Mutating a minibinder against a Pedobacter transposase

The target is a transposase from Pedobacter, or possibly one domain of it.

Target sequence: MNSDPEITPKIIIDIVESYYRGKKATEICQEFSIERQALDNWLFDYGHIANDILKLKNENDRLKEMYKSLEATNLSLYHEIEDLQKKLVFRSK

Starting binder sequence: SFIAAIREFLRQLRRLRRKVDRSMRTLERLRREFDADPASPETARKVERQQGVAADMRRELDRISAGIDRLLS

In silico complex, binder last:
Amino acid sequence: MNSDPEITPKIIIDIVESYYRGKKATEICQEFSIERQALDNWLFDYGHIANDILKLKNENDRLKEMYKSLEATNLSLYHEIEDLQKKLVFRSK
Amino acid sequence: SFIAAIREFLRQLRRLRRKVDRSMRTLERLRREFDADPASPETARKVERQQGVAADMRRELDRISAGIDRLLS
């Protein structure tokens, strides 16, 4: 065997994840030059790990969105308070 | 292991999510306090402290996200 890249367990996990995200099995088999049975075997062997990876990616994306909402809320309130305090100081002069 | 690392990052994200949820509830409460007493220096101080809390959570989120990127690349 030459030293060309081969399908590693990590690549298999990526393929299985893409399948669960909706990529067509025919497209996967064509892209990687594999038989459908090889994909089915990988789905059987690695499906629970791929599901955990999908959960990980989804939770990370969700949390980034939640933080953006938190940051916007915090800055809005801070600016309202700052603006009011400036008006109070200005009027007291 | 790879599997253990995935599950550890999931635990860290879920813990951080709970922190973000609590902080949002705190900000909602501080909004109501501000509406009820807009000149309150206590409310202003509490909101300023929440900026520090948010900065800490951002650093944690950035660290976790970078770790996930390294694990999955």
């Amino acid at each position: 065997m030459n030293s060309d890249p081969e399908i590693t367990p990590k690549i298999i996990i990526d393929i299985v994840e893409s399948y669960y995200r909706g990529k067509k099995a025919t497209e996967i088999c064509q892209e990687f030059s594999i038989e459908r049975q090889a994909l089915d075997n990988w789905l059987f062997d690695y499906g629970h790990i791929a599901n955990d990876i999908l959960k990980l990616k989804n939770e990370n994306d969700r949390l980034k969105e939640m933080y953006k909402s938190l940051e916007a809320t915090n800055l809005s309130l801070y600016h309202e308070i700052e603006d009011l305090q400036k008006k109070l100081v200005f009027r007291s002069k | 292991s790879f599997i253990a690392a995935i599950r550890e990052f999931l635990r860290q994200l879920r813990r951080l999510r709970r922190k973000v949820d609590r902080s949002m509830r705190t900000l909602e409460r501080l909004r109501r306090e501000f509406d009820a007493d807009p000149a309150s220096p206590e409310t202003a101080r509490k909101v300023e402290r929440q900026q520090g809390v948010a900065a800490d959570m951002r650093r944690e989120l950035d660290r976790i996200s970078a770790g996930i990127d390294r694990l999955l690349s």

All structures and binding changes described here are computed predictions, not laboratory measurements.

The first step is L13F/L30W, and according to the structural model it greatly decreases binding. In the starting design, which serves as the baseline, binder L13 lies against target E59 and N60, while binder L30, further along the first helix, only grazes target L77. The variant cannot be placed reliably on the target. The larger aromatic rings may crowd the interface, but either mutation could be responsible, and neither is kept.

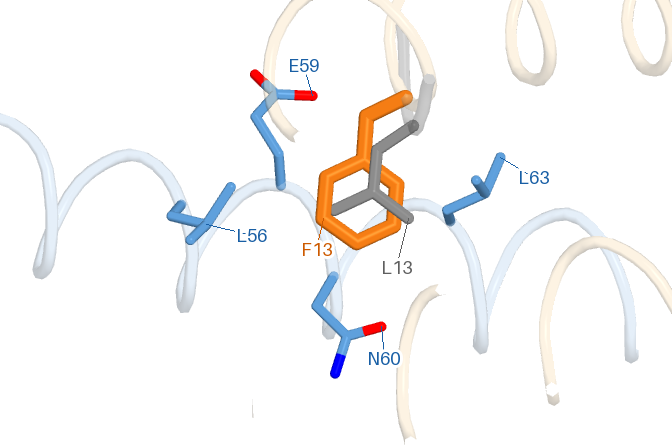
Binder mutation L13F, with the old side chain in gray, the new one in orange, and target L56, E59, N60 and L63 in blue. The close-ups each come from a single predicted structure, whose polar contacts are dashed; the text follows the consensus of the predictions, so the two can differ.

The short version for L61Q/S65M, in the second helix: likely much worse binding. Binder L61 packs against target L63, K64 and Y67, whereas glutamine keeps only L63 and adds a hydrogen bond to target N60. Methionine replaces the hydrogen bond from binder S65 to that same asparagine with simple packing. Swapping the polar and nonpolar roles of these positions seems to suit the surface poorly, and the baseline stands.

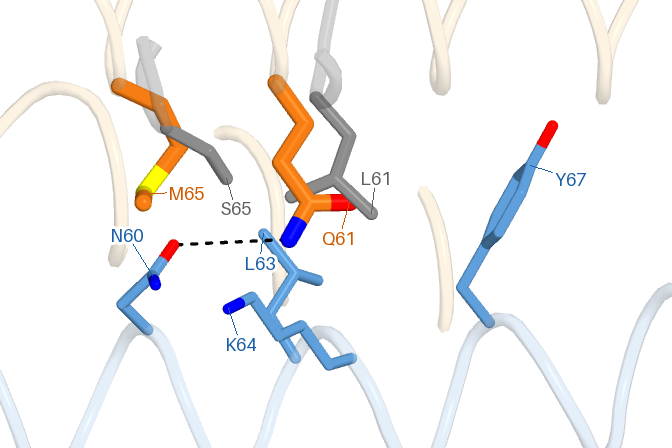
Binder mutations L61Q/S65M beside target N60, L63, K64 and Y67.

The predicted effect of F9Y/S73A on affinity is beneficial. Tyrosine at binder position 9 adds a hydroxyl while preserving the ring's contact with target L56, and the binder's last residue only brushes target K10, whether serine or alanine. Nearby, binder L10 shifts from target K55 to E59. These small differences do not clearly explain the gain. Both mutations enter the baseline.

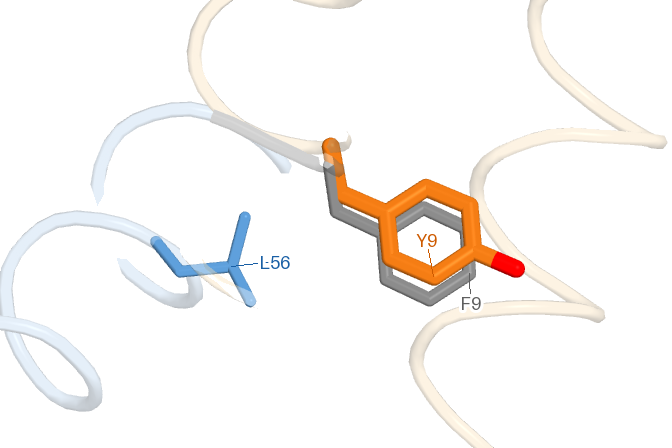
Binder mutation F9Y beside target L56.

In the model, I6E/I68L sharply decreases binding. Binder I6 normally rests against target D52, I53 and L56, and binder I68 meets target L56 and N60 from the second helix. No dependable arrangement emerges for the variant, which is discarded. Glutamate plausibly fares badly among nonpolar side chains and beside a negative aspartate, although the altered branching at position 68 may also matter.

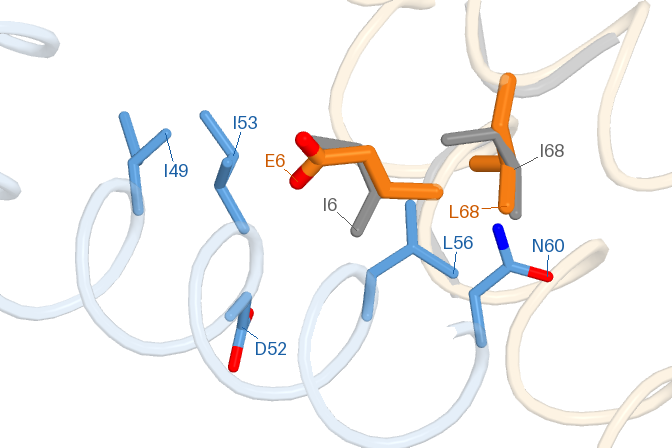
Binder mutations I6E/I68L, overlaid on the baseline pose, with target I49, D52, I53, L56 and N60.

For L13I/L61N, the likely result is worse binding. Isoleucine at binder position 13 retains target E59 and N60 and also reaches L56. Asparagine at position 61 forms a hydrogen bond to target N60 but gives up the leucine's packing against L63, K64 and Y67. As with glutamine earlier, a new polar bond may not repay the lost nonpolar contact. Both leucines stay.

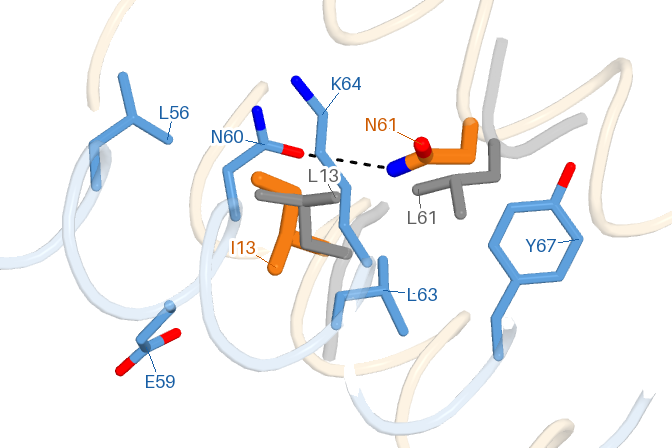
Binder mutations L13I/L61N among target L56, E59, N60, L63, K64 and Y67.

The expected effect of R14A/R31Y on affinity is strongly detrimental. Binder R14 makes only marginal contact with target E59, but binder R31 forms a salt bridge with target E80. The variant has no reliably modelled complex and is set aside. Removing positive charges that face acidic residues is a reasonable explanation, though the share of each arginine is unknown.

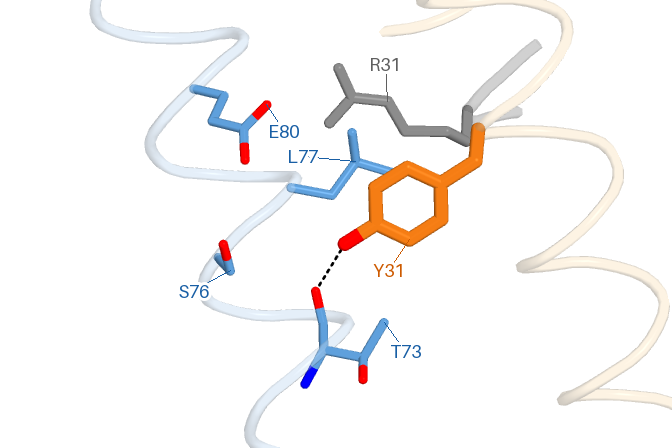
Binder mutation R31Y near target T73, S76, L77 and E80.

According to the prediction, F34V/Q51E greatly weakens binding. Binder F34 spreads over target L77, E80, I81 and L84, while binder Q51 lies against target Y78. With no trustworthy placement of the variant, the cause must be inferred: valine may be too small to cover the patch, and glutamate may put a poorly accommodated charge beside the tyrosine. The baseline is unchanged.

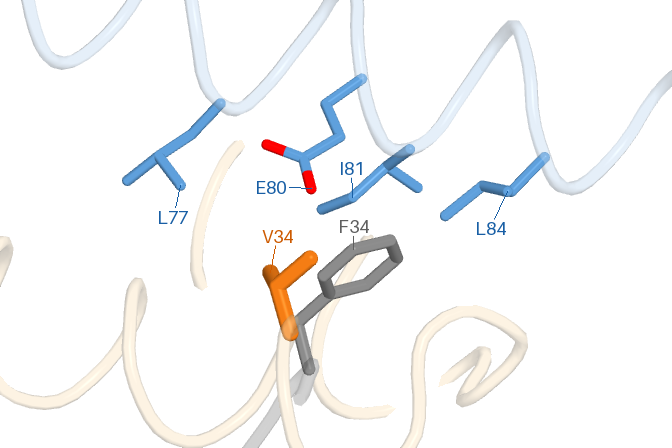
Binder mutation F34V with target L77, E80, I81 and L84.

In short, L10Y/A54N/M57L likely gives better binding. Tyrosine at binder position 10 keeps the contacts with target L56 and E59 and extends to K55. Asparagine at position 54 preserves a backbone hydrogen bond to target Y67, adding packing against L70 and a hydrogen bond to N74, although binder Q50 loses its own bond to that residue. Binder position 57 remains peripheral. The longer reach at positions 10 and 54 could explain the gain, but the mutations are judged together, and all are carried forward.

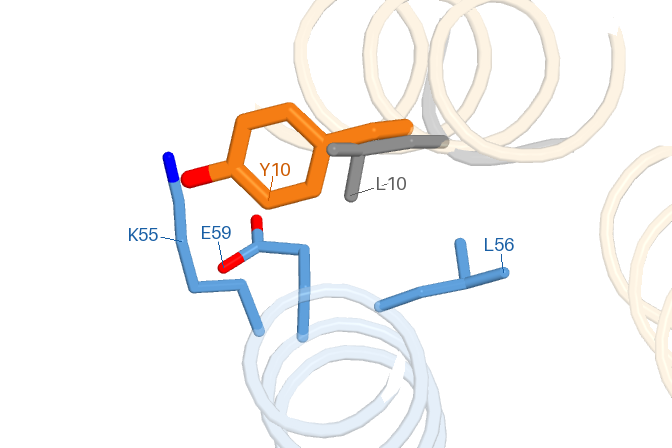
Binder mutation L10Y beside target K55, L56 and E59.

The computed effect of F2Y/L13I/S40A on affinity is severely detrimental. Binder residue 2 leaves target I53 for target I13, and binder I6 loses target D52 and L56. The new isoleucine still meets target E59 and N60, while binder loop residue 40 has no stable contact in either form. The start of the first helix appears to sit differently, and the set is rejected.

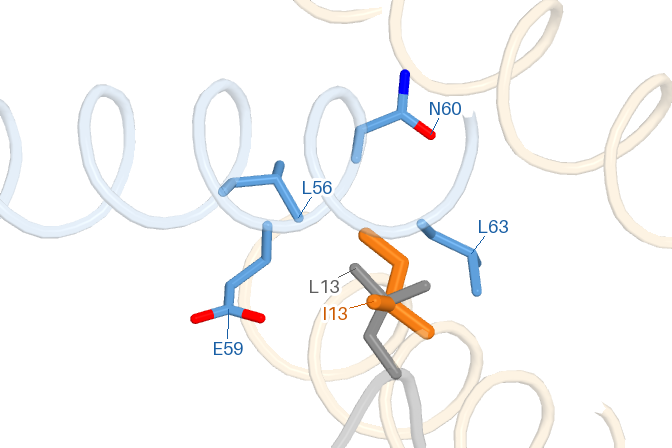
Binder mutation L13I with target L56, E59, N60 and L63.

The model indicates that F2Y/A5G increases binding. This time binder Y2 stays against target I53, as the phenylalanine does, and binder position 5 makes no lasting contact before or after. The contacts leave the improvement unexplained. Tyrosine at position 2 is evidently acceptable here, which shifts suspicion for the preceding step toward L13I or the combination. F2Y/A5G joins the baseline.

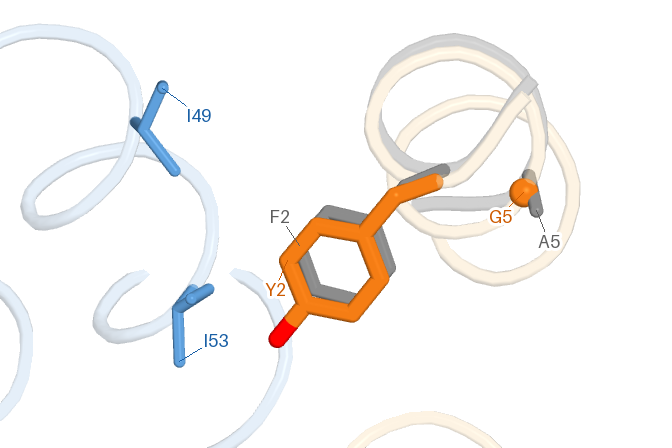
Binder mutations F2Y/A5G with target I49 and I53.

The short version for I6M/R31K/L61M: likely worse binding. Lysine at binder position 31 keeps the salt bridge to target E80, and methionine at 61 keeps target L63 and K64 while adding Y67. Methionine at 6, however, loses target D52, and binder I3 and Y9 part from target I49 and L56, respectively. Looser packing around position 6 is a possible cause. None of these mutations is retained.

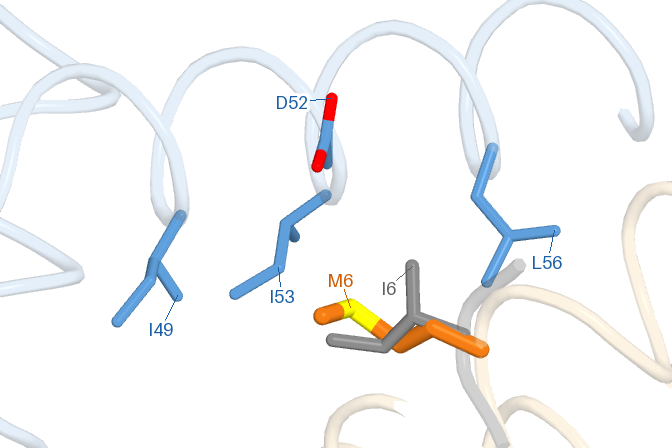
Binder mutation I6M among target I49, D52, I53 and L56.

For I6F/V20L, the predicted effect on affinity is detrimental. Leucine at binder position 20 adds target L63 to the existing contact with M66, but phenylalanine at 6 loses target I53, and binder I3 again separates from target I49. This suggests that position 6 depends on the shape of isoleucine as well as its nonpolar character. The baseline holds.

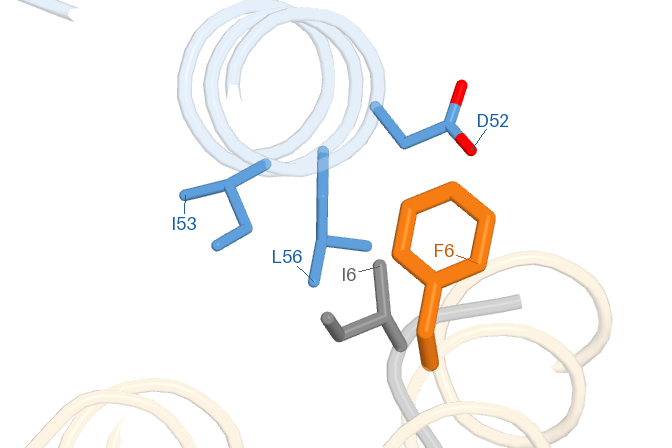
Binder mutation I6F beside target D52, I53 and L56.

As modelled, L13V/R31M greatly reduces binding. In the baseline, binder L13 touches target E59 and N60, and binder R31 both lies along target L77 and pairs with E80. Valine has a shorter reach, and methionine cannot form a salt bridge. Either could matter, but the variant's placement is too uncertain to show new contacts, and it is dropped.

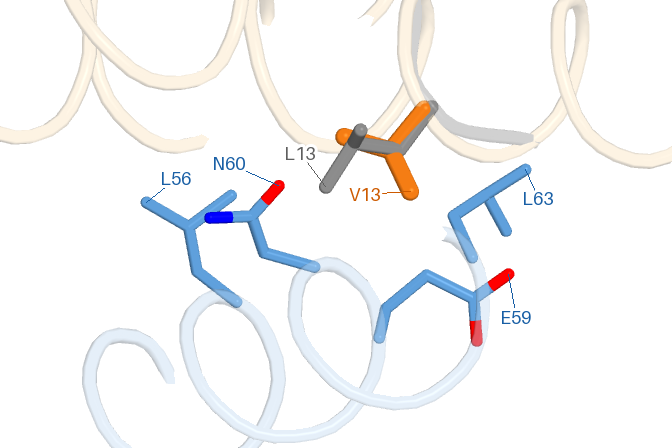
Binder mutation L13V, overlaid on the baseline pose, with target L56, E59, N60 and L63.

For D21N/L27V, the likely result is essentially no change in binding. Binder residue 21 only skims target M66, with or without its charge, and valine at 27 meets target L70, T73 and N74 just as leucine does. This stretch seems to tolerate conservative substitutions, but with no clear gain the baseline stays.

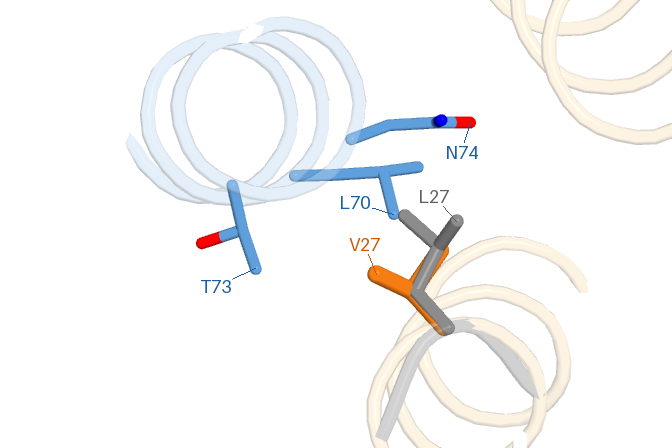
Binder mutation L27V beside target L70, T73 and N74.

The expected effect of R17K/L61A on affinity is highly detrimental. Binder R17 forms a salt bridge with target E59 and packs against R62, L63 and M66, despite the like charge of target R62. Lysine keeps only target M66, so positive charge alone seems not to replace arginine. Alanine at binder position 61 loses target L63 and K64, presumably because it is too short. Neither mutation is adopted.

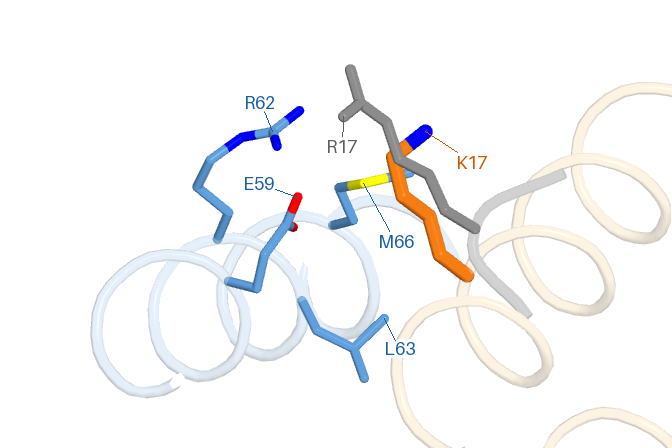
Binder mutation R17K with target E59, R62, L63 and M66.

According to the structural model, Y10K/I68M decreases binding. Lysine at binder position 10 gains a salt bridge to target D52 but abandons the tyrosine's packing against K55, L56 and E59. Methionine at 68 retains target L56 and N60. Broad contact from a ring may be worth more here than an ion pair, though the methionine could also contribute. The pair is not kept.

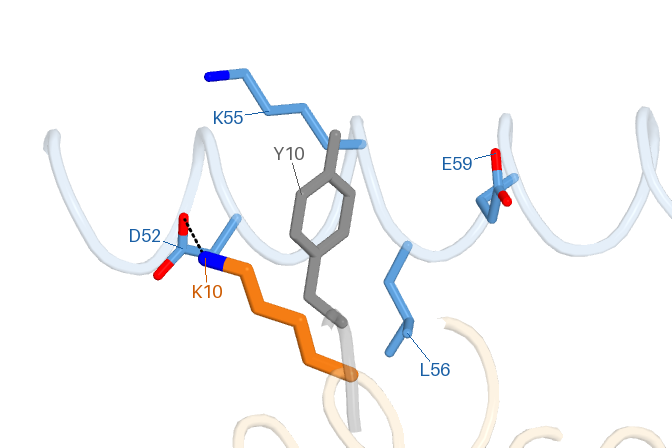
Binder mutation Y10K near target D52, K55, L56 and E59.

The best design overall carries F2Y/A5G/F9Y/L10Y/A54N/M57L/S73A. It is predicted to bind far better than the starting design, and its interface is modelled with confidence.

Final binder sequence: SYIAGIREYYRQLRRLRRKVDRSMRTLERLRREFDADPASPETARKVERQQGVNADLRRELDRISAGIDRLLA

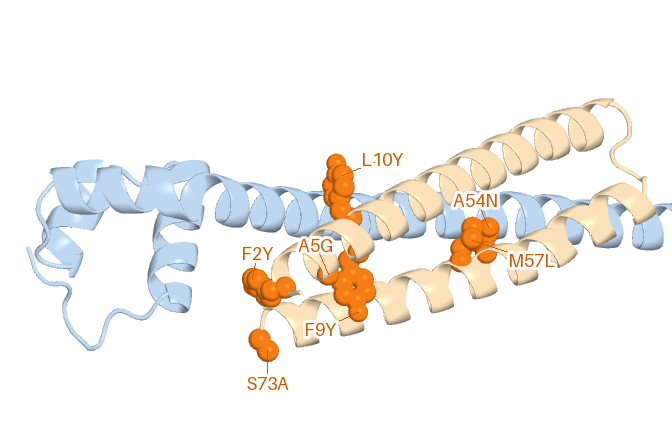
The whole final complex, with the target in pale blue, the binder in pale orange and the side chains that differ from the start as orange spheres.

The predictions favor a binder that lays a long, largely nonpolar strip along this helical target. They prefer isoleucine at binder position 6, against target I53 and L56; leucines at 13 and 61, around target E59 to K64; and phenylalanine at 34, over target L77, I81 and L84. Tyrosines suit binder positions 2, 9 and 10, while position 27 appears to accept leucine or valine. Polar contacts accompany the strip: binder R7, R17 and R31 pair with target D52, E59 and E80, and binder N54 and S65 form hydrogen bonds to target N74 and N60, respectively.

The same predictions argue against charge or a different shape at binder position 6, replacing leucine at 13, polar or very small residues at 61, shrinking 34, lysine at 10 or 17, and removing the positive charge at 31. Because every step combines mutations, each of these single-position preferences remains an inference.